An aspartate in a loop of the target, a response regulatory domain-containing protein from Rubrobacteraceae, lay between two kinds of surface: a glutamate and a second aspartate nearby, and helices bearing tyrosine, isoleucine and leucine. An antibody Fv was modelled against this site. All structures and binding effects were computed, and none was measured.

Target sequence: MERMEADSKPRVLLANEPRSYRQAIASVLRSLRPELEVKEMEPGALDRELRRSVPQLVICSRATPAVRGTAPAWVELYTDHGPLSSVAIGKETSTVSEIDLADILLIVDRAMAR

Starting Fv, numbered sequentially along each chain: VH: QVQLQQSGPELVRPGASVKMSCKASGYTITSFRMHWVKQRPGQALEWIGMIRTASGSTTLNQKFRGKATLNVDKSSNTAYMQLSSLTSEDSAVYYCARHPLFIDYWGQGTTLTVSS VL: DIQMTQSPASLSASVGETVTITCRASENIYKLLTWYQQKQGKSPQLLVYNADLLLEGVPSRFSGSGSGTQFSLKINSLQPEDFGGYFCQHIYSTPWTFGGGTKLEVK

Modelled complex:
Amino acid sequence: MERMEADSKPRVLLANEPRSYRQAIASVLRSLRPELEVKEMEPGALDRELRRSVPQLVICSRATPAVRGTAPAWVELYTDHGPLSSVAIGKETSTVSEIDLADILLIVDRAMAR
Amino acid sequence: QVQLQQSGPELVRPGASVKMSCKASGYTITSFRMHWVKQRPGQALEWIGMIRTASGSTTLNQKFRGKATLNVDKSSNTAYMQLSSLTSEDSAVYYCARHPLFIDYWGQGTTLTVSS
Amino acid sequence: DIQMTQSPASLSASVGETVTITCRASENIYKLLTWYQQKQGKSPQLLVYNADLLLEGVPSRFSGSGSGTQFSLKINSLQPEDFGGYFCQHIYSTPWTFGGGTKLEVK
Repeated sequence: MERMEADSKPRVLLANEPRSYRQAIASVLRSLRPELEVKEMEPGALDRELRRSVPQLVICSRATPAVRGTAPAWVELYTDHGPLSSVAIGKETSTVSEIDLADILLIVDRAMAR
Repeated sequence: QVQLQQSGPELVRPGASVKMSCKASGYTITSFRMHWVKQRPGQALEWIGMIRTASGSTTLNQKFRGKATLNVDKSSNTAYMQLSSLTSEDSAVYYCARHPLFIDYWGQGTTLTVSS
Repeated sequence: DIQMTQSPASLSASVGETVTITCRASENIYKLLTWYQQKQGKSPQLLVYNADLLLEGVPSRFSGSGSGTQFSLKINSLQPEDFGGYFCQHIYSTPWTFGGGTKLEVK
């Protein structure tokens, strides 16, 4: 039986807007957490990707019903274009005001610790 | 169009205080953090600090504690910085800059001249 | 505090030349470095974030590179509008600090 780490590299899906924010998050994660598989995509492709493979974390601008029902953790950046971003890790939800890259890194660490 | 419009130049005497403004248009100011930066000729830019525009909480460079105070007026969509106990070393151009995930827009700057 | 050492402080070049500006951080900042352009009398404008990501709308003749403590901004085939000031900045920790700047002048 193969080891879990060899078969399931933790994946983070990035489908937030705008593209420049998506790229900034991806760059930080790839540099500071090289053990993660980071995949960027357009928002419209997110639900289909979830049907193929369930990631450990989704970062998006709109958490669709598929995201909320499938992903073990997700972040909705700037919910309703406001200052608050919504964070769900397992059964717990929270908000982060005026989220930045350091906040996102902490959220990723929490999501991966499960 | 996102724009940060800063107040006009100020000429003040040593020991006074000045309050300068940064009016946001094209977005709601409480959406993103706001930073303030000092630029003197011939010197590197200095980060003054940041305000979380929704809550009003601030983080200041220790060099500017007691010197700078940052505020936001949500109803006018405007951020403010007050500088106190002015000296000639406070003569500079001051910028506001908004910070969603990185600083993407800067104000045009406010020139402060402290003249004895 | 993390010091940013930028070089050269001043650079003369002709239109069509390629130039490179460097920044060194006193500590590992990974790729958390930003490059700005600032024309005389104007506010800074973002060119490159996270060391090598070009902001949409910035001409492709600009490129950033580096990680850790050594970083470069390269401008290929200089255009007249490229002359002006350039600054690096780290966003790794507070306080944020800036390089001393480079003034790029026409020869």

## Light N50L and L53N

Under light N50L and L53N, predicted binding was far worse. In CDR-L2, N50 had hydrogen-bonded to the backbone of target A24, while L53 lay against target Q23 and S27. The mutant exchanged the polar and hydrophobic positions and could not be placed reliably, so its contacts were unknown.

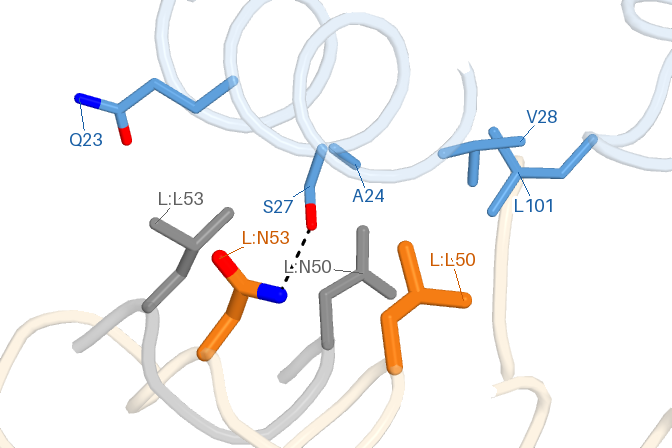
Light N50L and L53N near target Q23, A24 and S27, with old side chains gray, new ones orange and target residues blue. In every panel, a dashed line is a polar contact in that particular model; the text follows the consensus of the predictions, so the two can differ.

## Heavy F32K and R33N

Making heavy F32K and R33N sent predicted binding sharply down. In CDR-H1, F32 had rested on target Y78, and R33 had formed salt bridges with target D100 and D103. No dependable pose emerged, but the short, neutral asparagine could not have replaced those bridges.

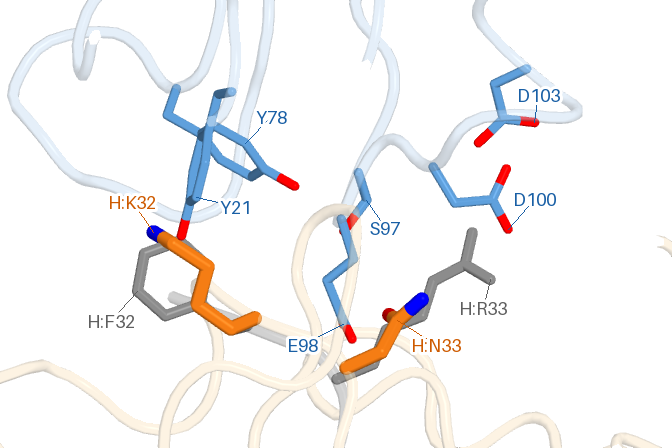
Heavy F32K and R33N with target Y78, E98, D100 and D103.

## Heavy R52F and H99I

Judged against the current lead, heavy R52F with H99I greatly diminished predicted binding. R52 had lain against target E98, and H99 had grazed target D100. The mutant's orientation was uncertain; hydrophobic side chains were plausibly poor neighbours for these carboxylates.

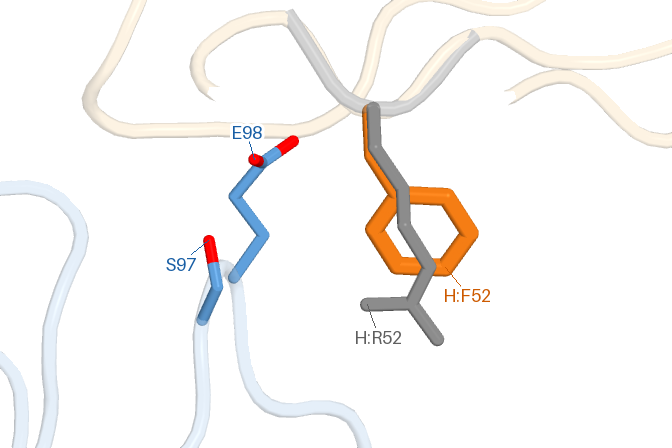
Heavy R52F near target S97 and E98, with the mutant laid onto the earlier pose.

## Light Y30S and L53H

Computationally, the mutant carrying light Y30S and L53H bound much less favorably than the current lead. Y30 had covered target L32, and L53 had met target Q23 and S27. Both mutations gave up hydrophobic surface, a possible cause, although no trustworthy pose confirmed it.

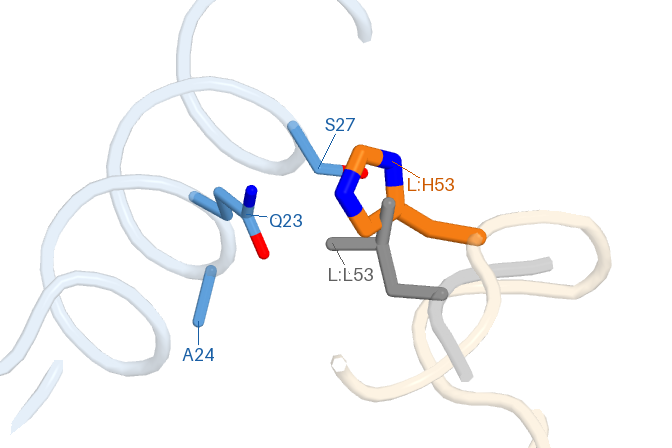
Light L53H beside target Q23, A24 and S27.

## Heavy P100I and light Y30F

Heavy P100I with light Y30F amounted to a predicted loss. In CDR-H3, P100 had touched target Y21 and hydrogen-bonded through its backbone to target Y78. Isoleucine removed proline's constraint on the loop, and phenylalanine removed a hydroxyl near target L32. The binding mode was unresolved, and neither mutation could be singled out.

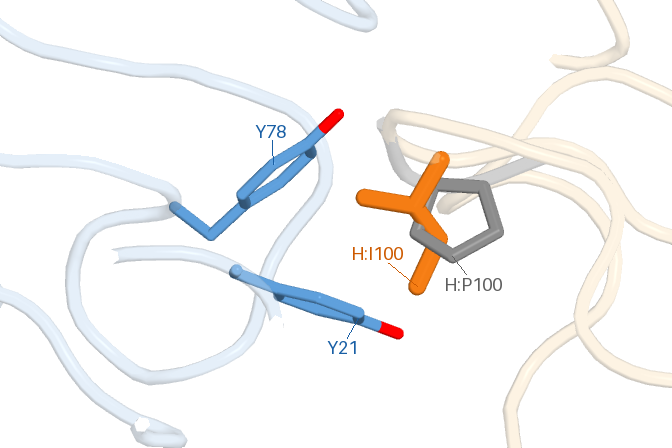
Heavy P100I beside target Y21 and Y78.

## Heavy F32H and R33S

With heavy F32H and R33S, predicted binding was much worse, and no clear pose was found. Histidine retained a ring at the position facing target Y78, but serine lacked the reach and charge to bridge target D100 and D103, the likelier problem.

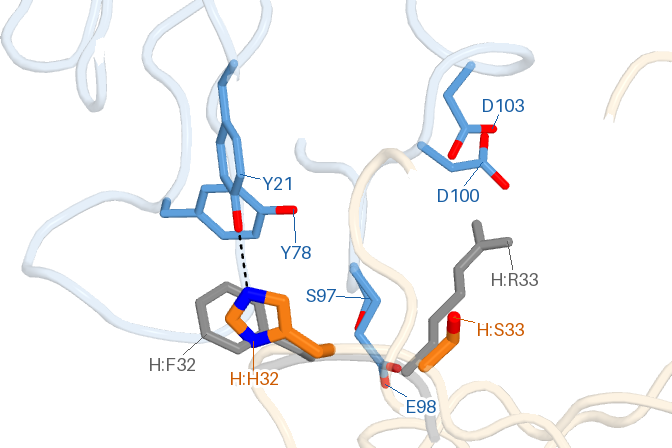
Heavy F32H and R33S with target Y78, E98, D100 and D103.

## Heavy A54N and F102W

When heavy A54N and F102W were made, predicted binding went down. A54 had contacted target P83, and F102 had fitted against target S20, Y21 and A24. Added polarity at the first position or bulk at the second might have been responsible, but the model was too uncertain to tell.

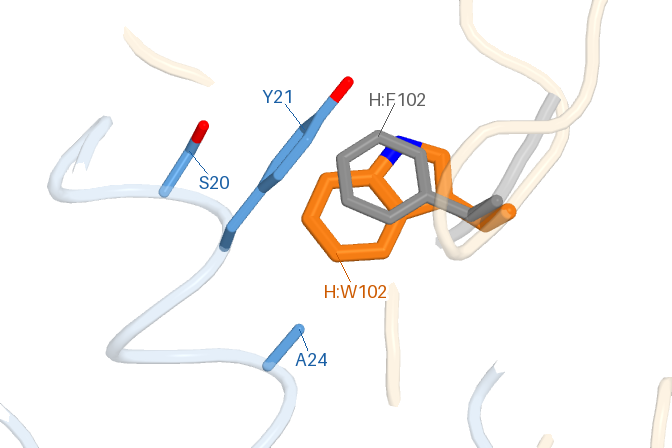
Heavy F102W beside target S20, Y21 and A24.

## Heavy T53G and F102L

Relative to the current lead, heavy T53G with F102L conferred greatly diminished predicted binding, without a settled pose. Glycine may have loosened the backbone through which T53 had bonded to target E98, while leucine offered target Y21 no aromatic face.

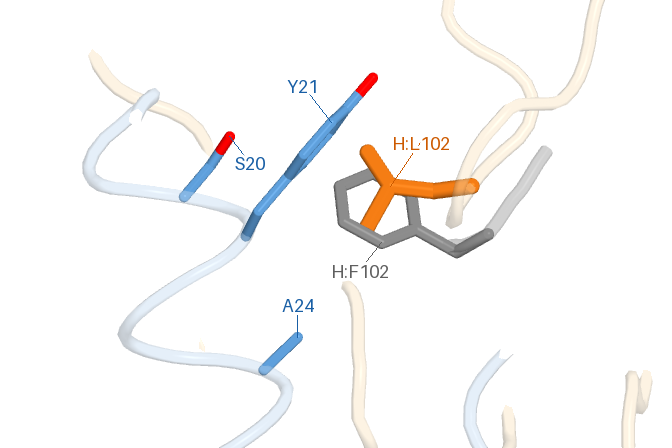
Heavy F102L beside target S20, Y21 and A24.

## Heavy R98F

In the calculations, the heavy R98F mutant bound far less favorably and could not be positioned with confidence. R98 had only brushed target Y21, too little to explain the loss. Lying at the base of CDR-H3, it may have supported the loop's shape.

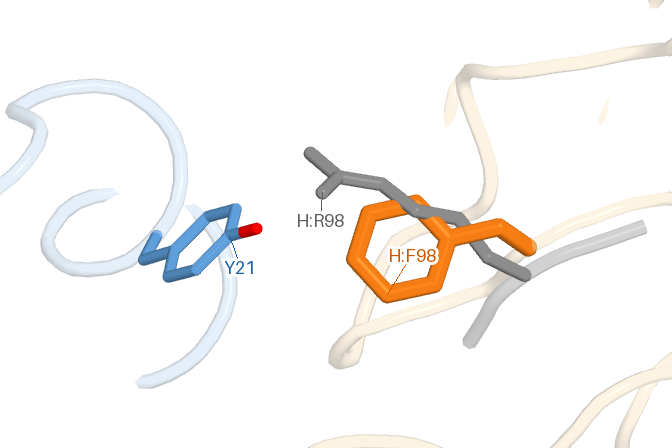
Heavy R98F near target Y21.

## Heavy R33M and F102L

Heavy R33M with F102L represented a large predicted loss, leaving the pose undetermined. Methionine kept much of arginine's length but offered no charge to target D100 and D103. Because the F102 ring beside target Y21 was also removed, the importance of that charge remained an inference.

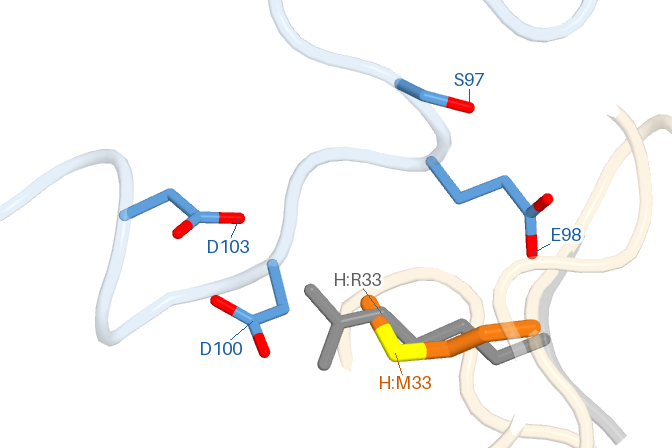
Heavy R33M with target E98, D100 and D103.

## Light L53F

Under light L53F alone, predicted binding was far worse, and no credible complex resulted. Leucine had lain against target Q23 and S27. Phenylalanine was also hydrophobic, so shape probably mattered on this helix face.

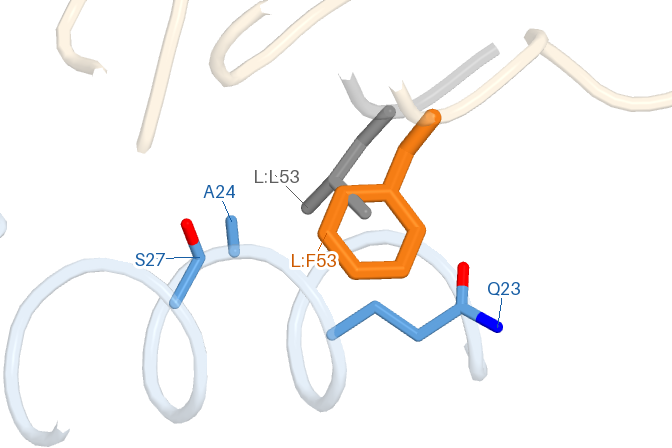
Light L53F beside target Q23, A24 and S27.

## Heavy R52K and light N50L

Introducing heavy R52K and light N50L sent predicted binding sharply up, and this mutant became the current lead. K52 kept a positive charge against target E98. Light L50 gave up the hydrogen bond to target A24 but covered target A24, S27 and V28, a largely nonpolar patch suited to leucine. Neither mutation was isolated, and N50L had fared poorly alongside light L53N, so its value may have depended on its partners.

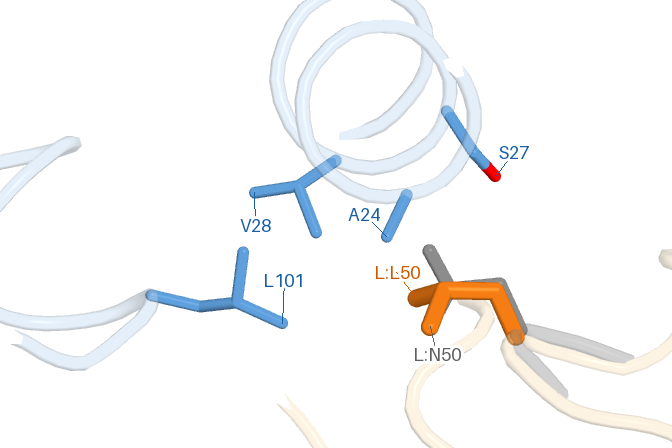
Light N50L against target A24, S27 and V28.

## Heavy T30R and light L32W

Compared with the current lead, heavy T30R with light L32W greatly reduced predicted binding. Like threonine, R30 scarcely reached target P83 and E98. Light L32 had skimmed target V28, whereas W32 met target A102 and L105. Light L53 gained contact with target S27, but heavy P100 lost its bond to target Y78, and heavy F102 and light Y49 left target S20. The bulky indole may have shifted the Fv.

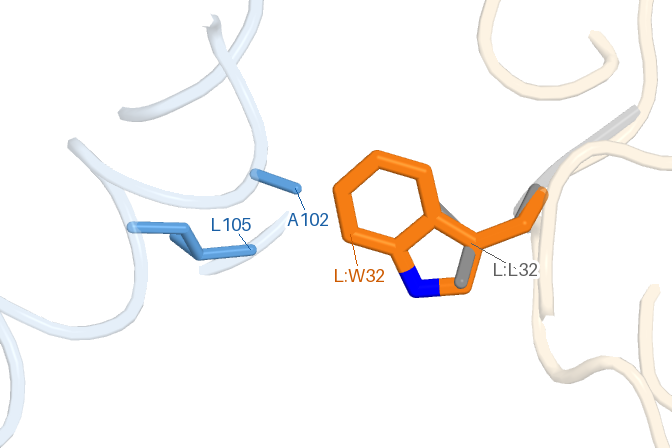
Light L32W near target A102 and L105, with the old binder laid onto the new pose.

## Heavy A54Y

Computationally, the heavy A54Y mutant bound more favorably, and it became the current lead. Tyrosine preserved alanine's contacts with target P83 and E98, including the backbone hydrogen bond, and also reached target L84. Burial of this extra hydrophobic surface probably explained the gain.

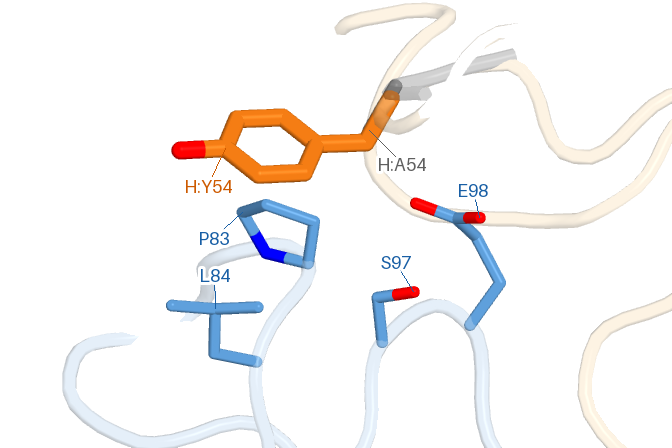
Heavy A54Y with target P83, L84 and E98.

## Heavy P100R

Heavy P100R proved a large predicted loss. Arginine retained the contact with target Y21 and the backbone bond to target Y78, and also lay against Y78. Heavy T53 and D104 gained hydrogen bonds to target E98 and Y21, respectively. However, heavy L101 lost target I104, heavy F102 lost target S20, and light Y49 lost its bond to target Q23, suggesting a poorer fit along the helices.

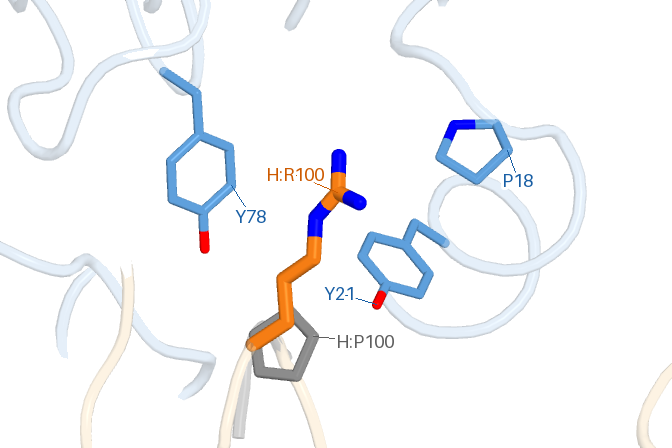
Heavy P100R with target P18, Y21 and Y78.

## Heavy Y54A and L101Y

Under heavy Y54A and L101Y, predicted binding was far worse, with no reliable pose. The reversion removed the ring that had reached target L84, while L101Y enlarged a side chain nestled among target Y21, I25, D100, L101 and I104. The reversion presumably contributed, and the tyrosine may have fitted poorly beside heavy P100.

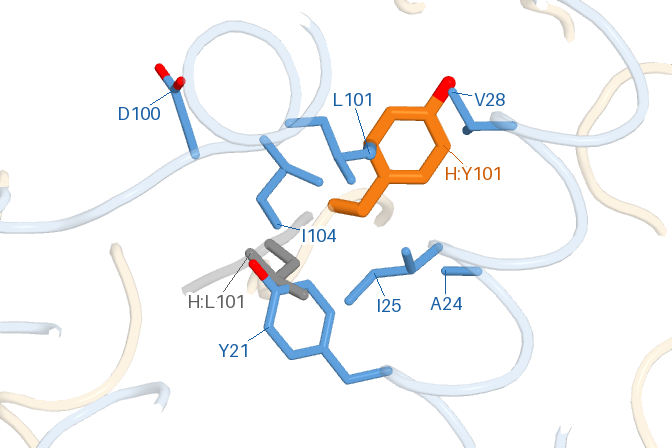
Heavy L101Y among target Y21, I25, D100, L101 and I104.

## Heavy P100R and L101Y

When heavy P100R and L101Y were made together, predicted binding went up, giving a new current lead. Y101 kept leucine's contacts, including target I104, and added a backbone hydrogen bond to target D100. R100 lay against target Y21 and Y78 without the former backbone bond. Heavy S55 gained a bond to target E98, while heavy F32 left target Y78 and heavy K52 lost its bond to the target S97 backbone. Since P100R alone had been harmful, tyrosine apparently suited the loop once proline was gone.

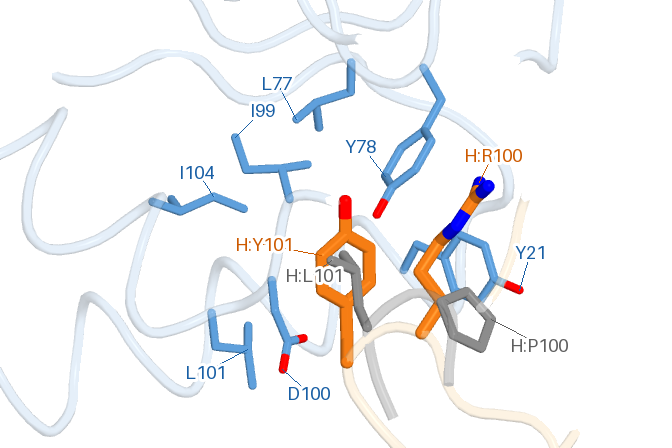
Heavy P100R and L101Y with target Y21, Y78, D100, L101 and I104.

## Heavy T53H

Judged against the current lead, heavy T53H conferred essentially no change in predicted binding and was not retained. Both residues bonded to target E98 through the backbone, which probably explained the tolerance.

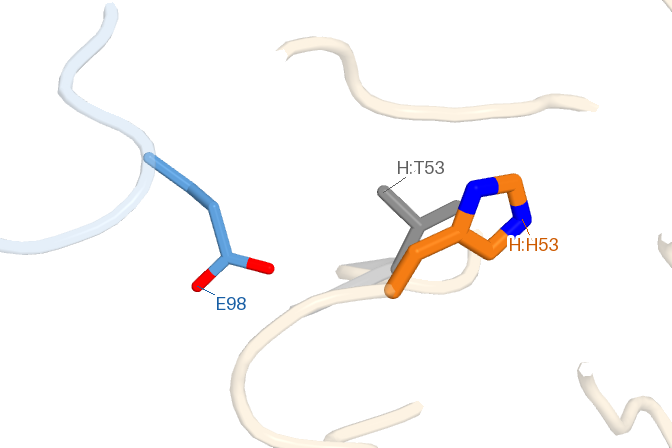
Heavy T53H beside target E98.

## The resulting Fv and its site

The best design carried heavy R52K, A54Y, P100R and L101Y with light N50L. Its interface was modelled with confidence, and its predicted binding far exceeded that of the start.

Final Fv: VH: QVQLQQSGPELVRPGASVKMSCKASGYTITSFRMHWVKQRPGQALEWIGMIKTYSGSTTLNQKFRGKATLNVDKSSNTAYMQLSSLTSEDSAVYYCARHRYFIDYWGQGTTLTVSS VL: DIQMTQSPASLSASVGETVTITCRASENIYKLLTWYQQKQGKSPQLLVYLADLLLEGVPSRFSGSGSGTQFSLKINSLQPEDFGGYFCQHIYSTPWTFGGGTKLEVK

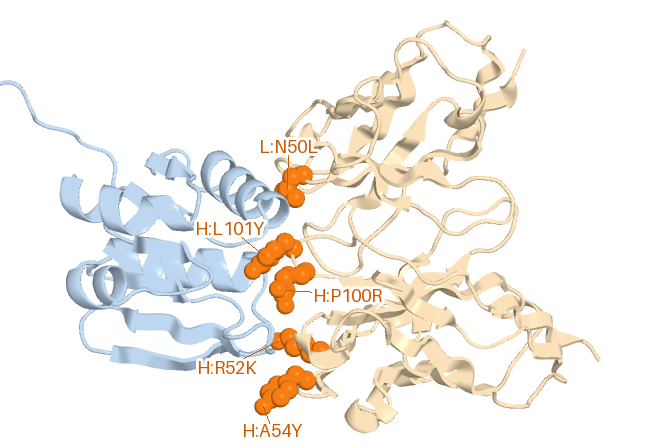
The final complex, with the target pale blue, the binder pale orange and side chains differing from the start as orange spheres.

The predictions favored positive charge against the acidic stretch: arginine at heavy 33 for target D100 and D103, and lysine at heavy 52 for target E98. Heavy 53 to 55 held that glutamate through backbone bonds, with threonine or histidine acceptable at 53 and tyrosine at 54 extending onto target P83 and L84.

Around target Y21, they favored heavy R100 and Y101 as a pair, followed by phenylalanine at heavy 102. Along the helix from target S20 to L32, the preferred design used tyrosines at light 30 and 49 and leucines at light 50 and 53.

The clearest mutations to avoid were heavy R98F, light L53F and heavy P100R without its neighbouring tyrosine. Neutralizing heavy 33 or 52, replacing heavy F102 and enlarging light L32 were also disfavored, although each was tested only alongside another mutation.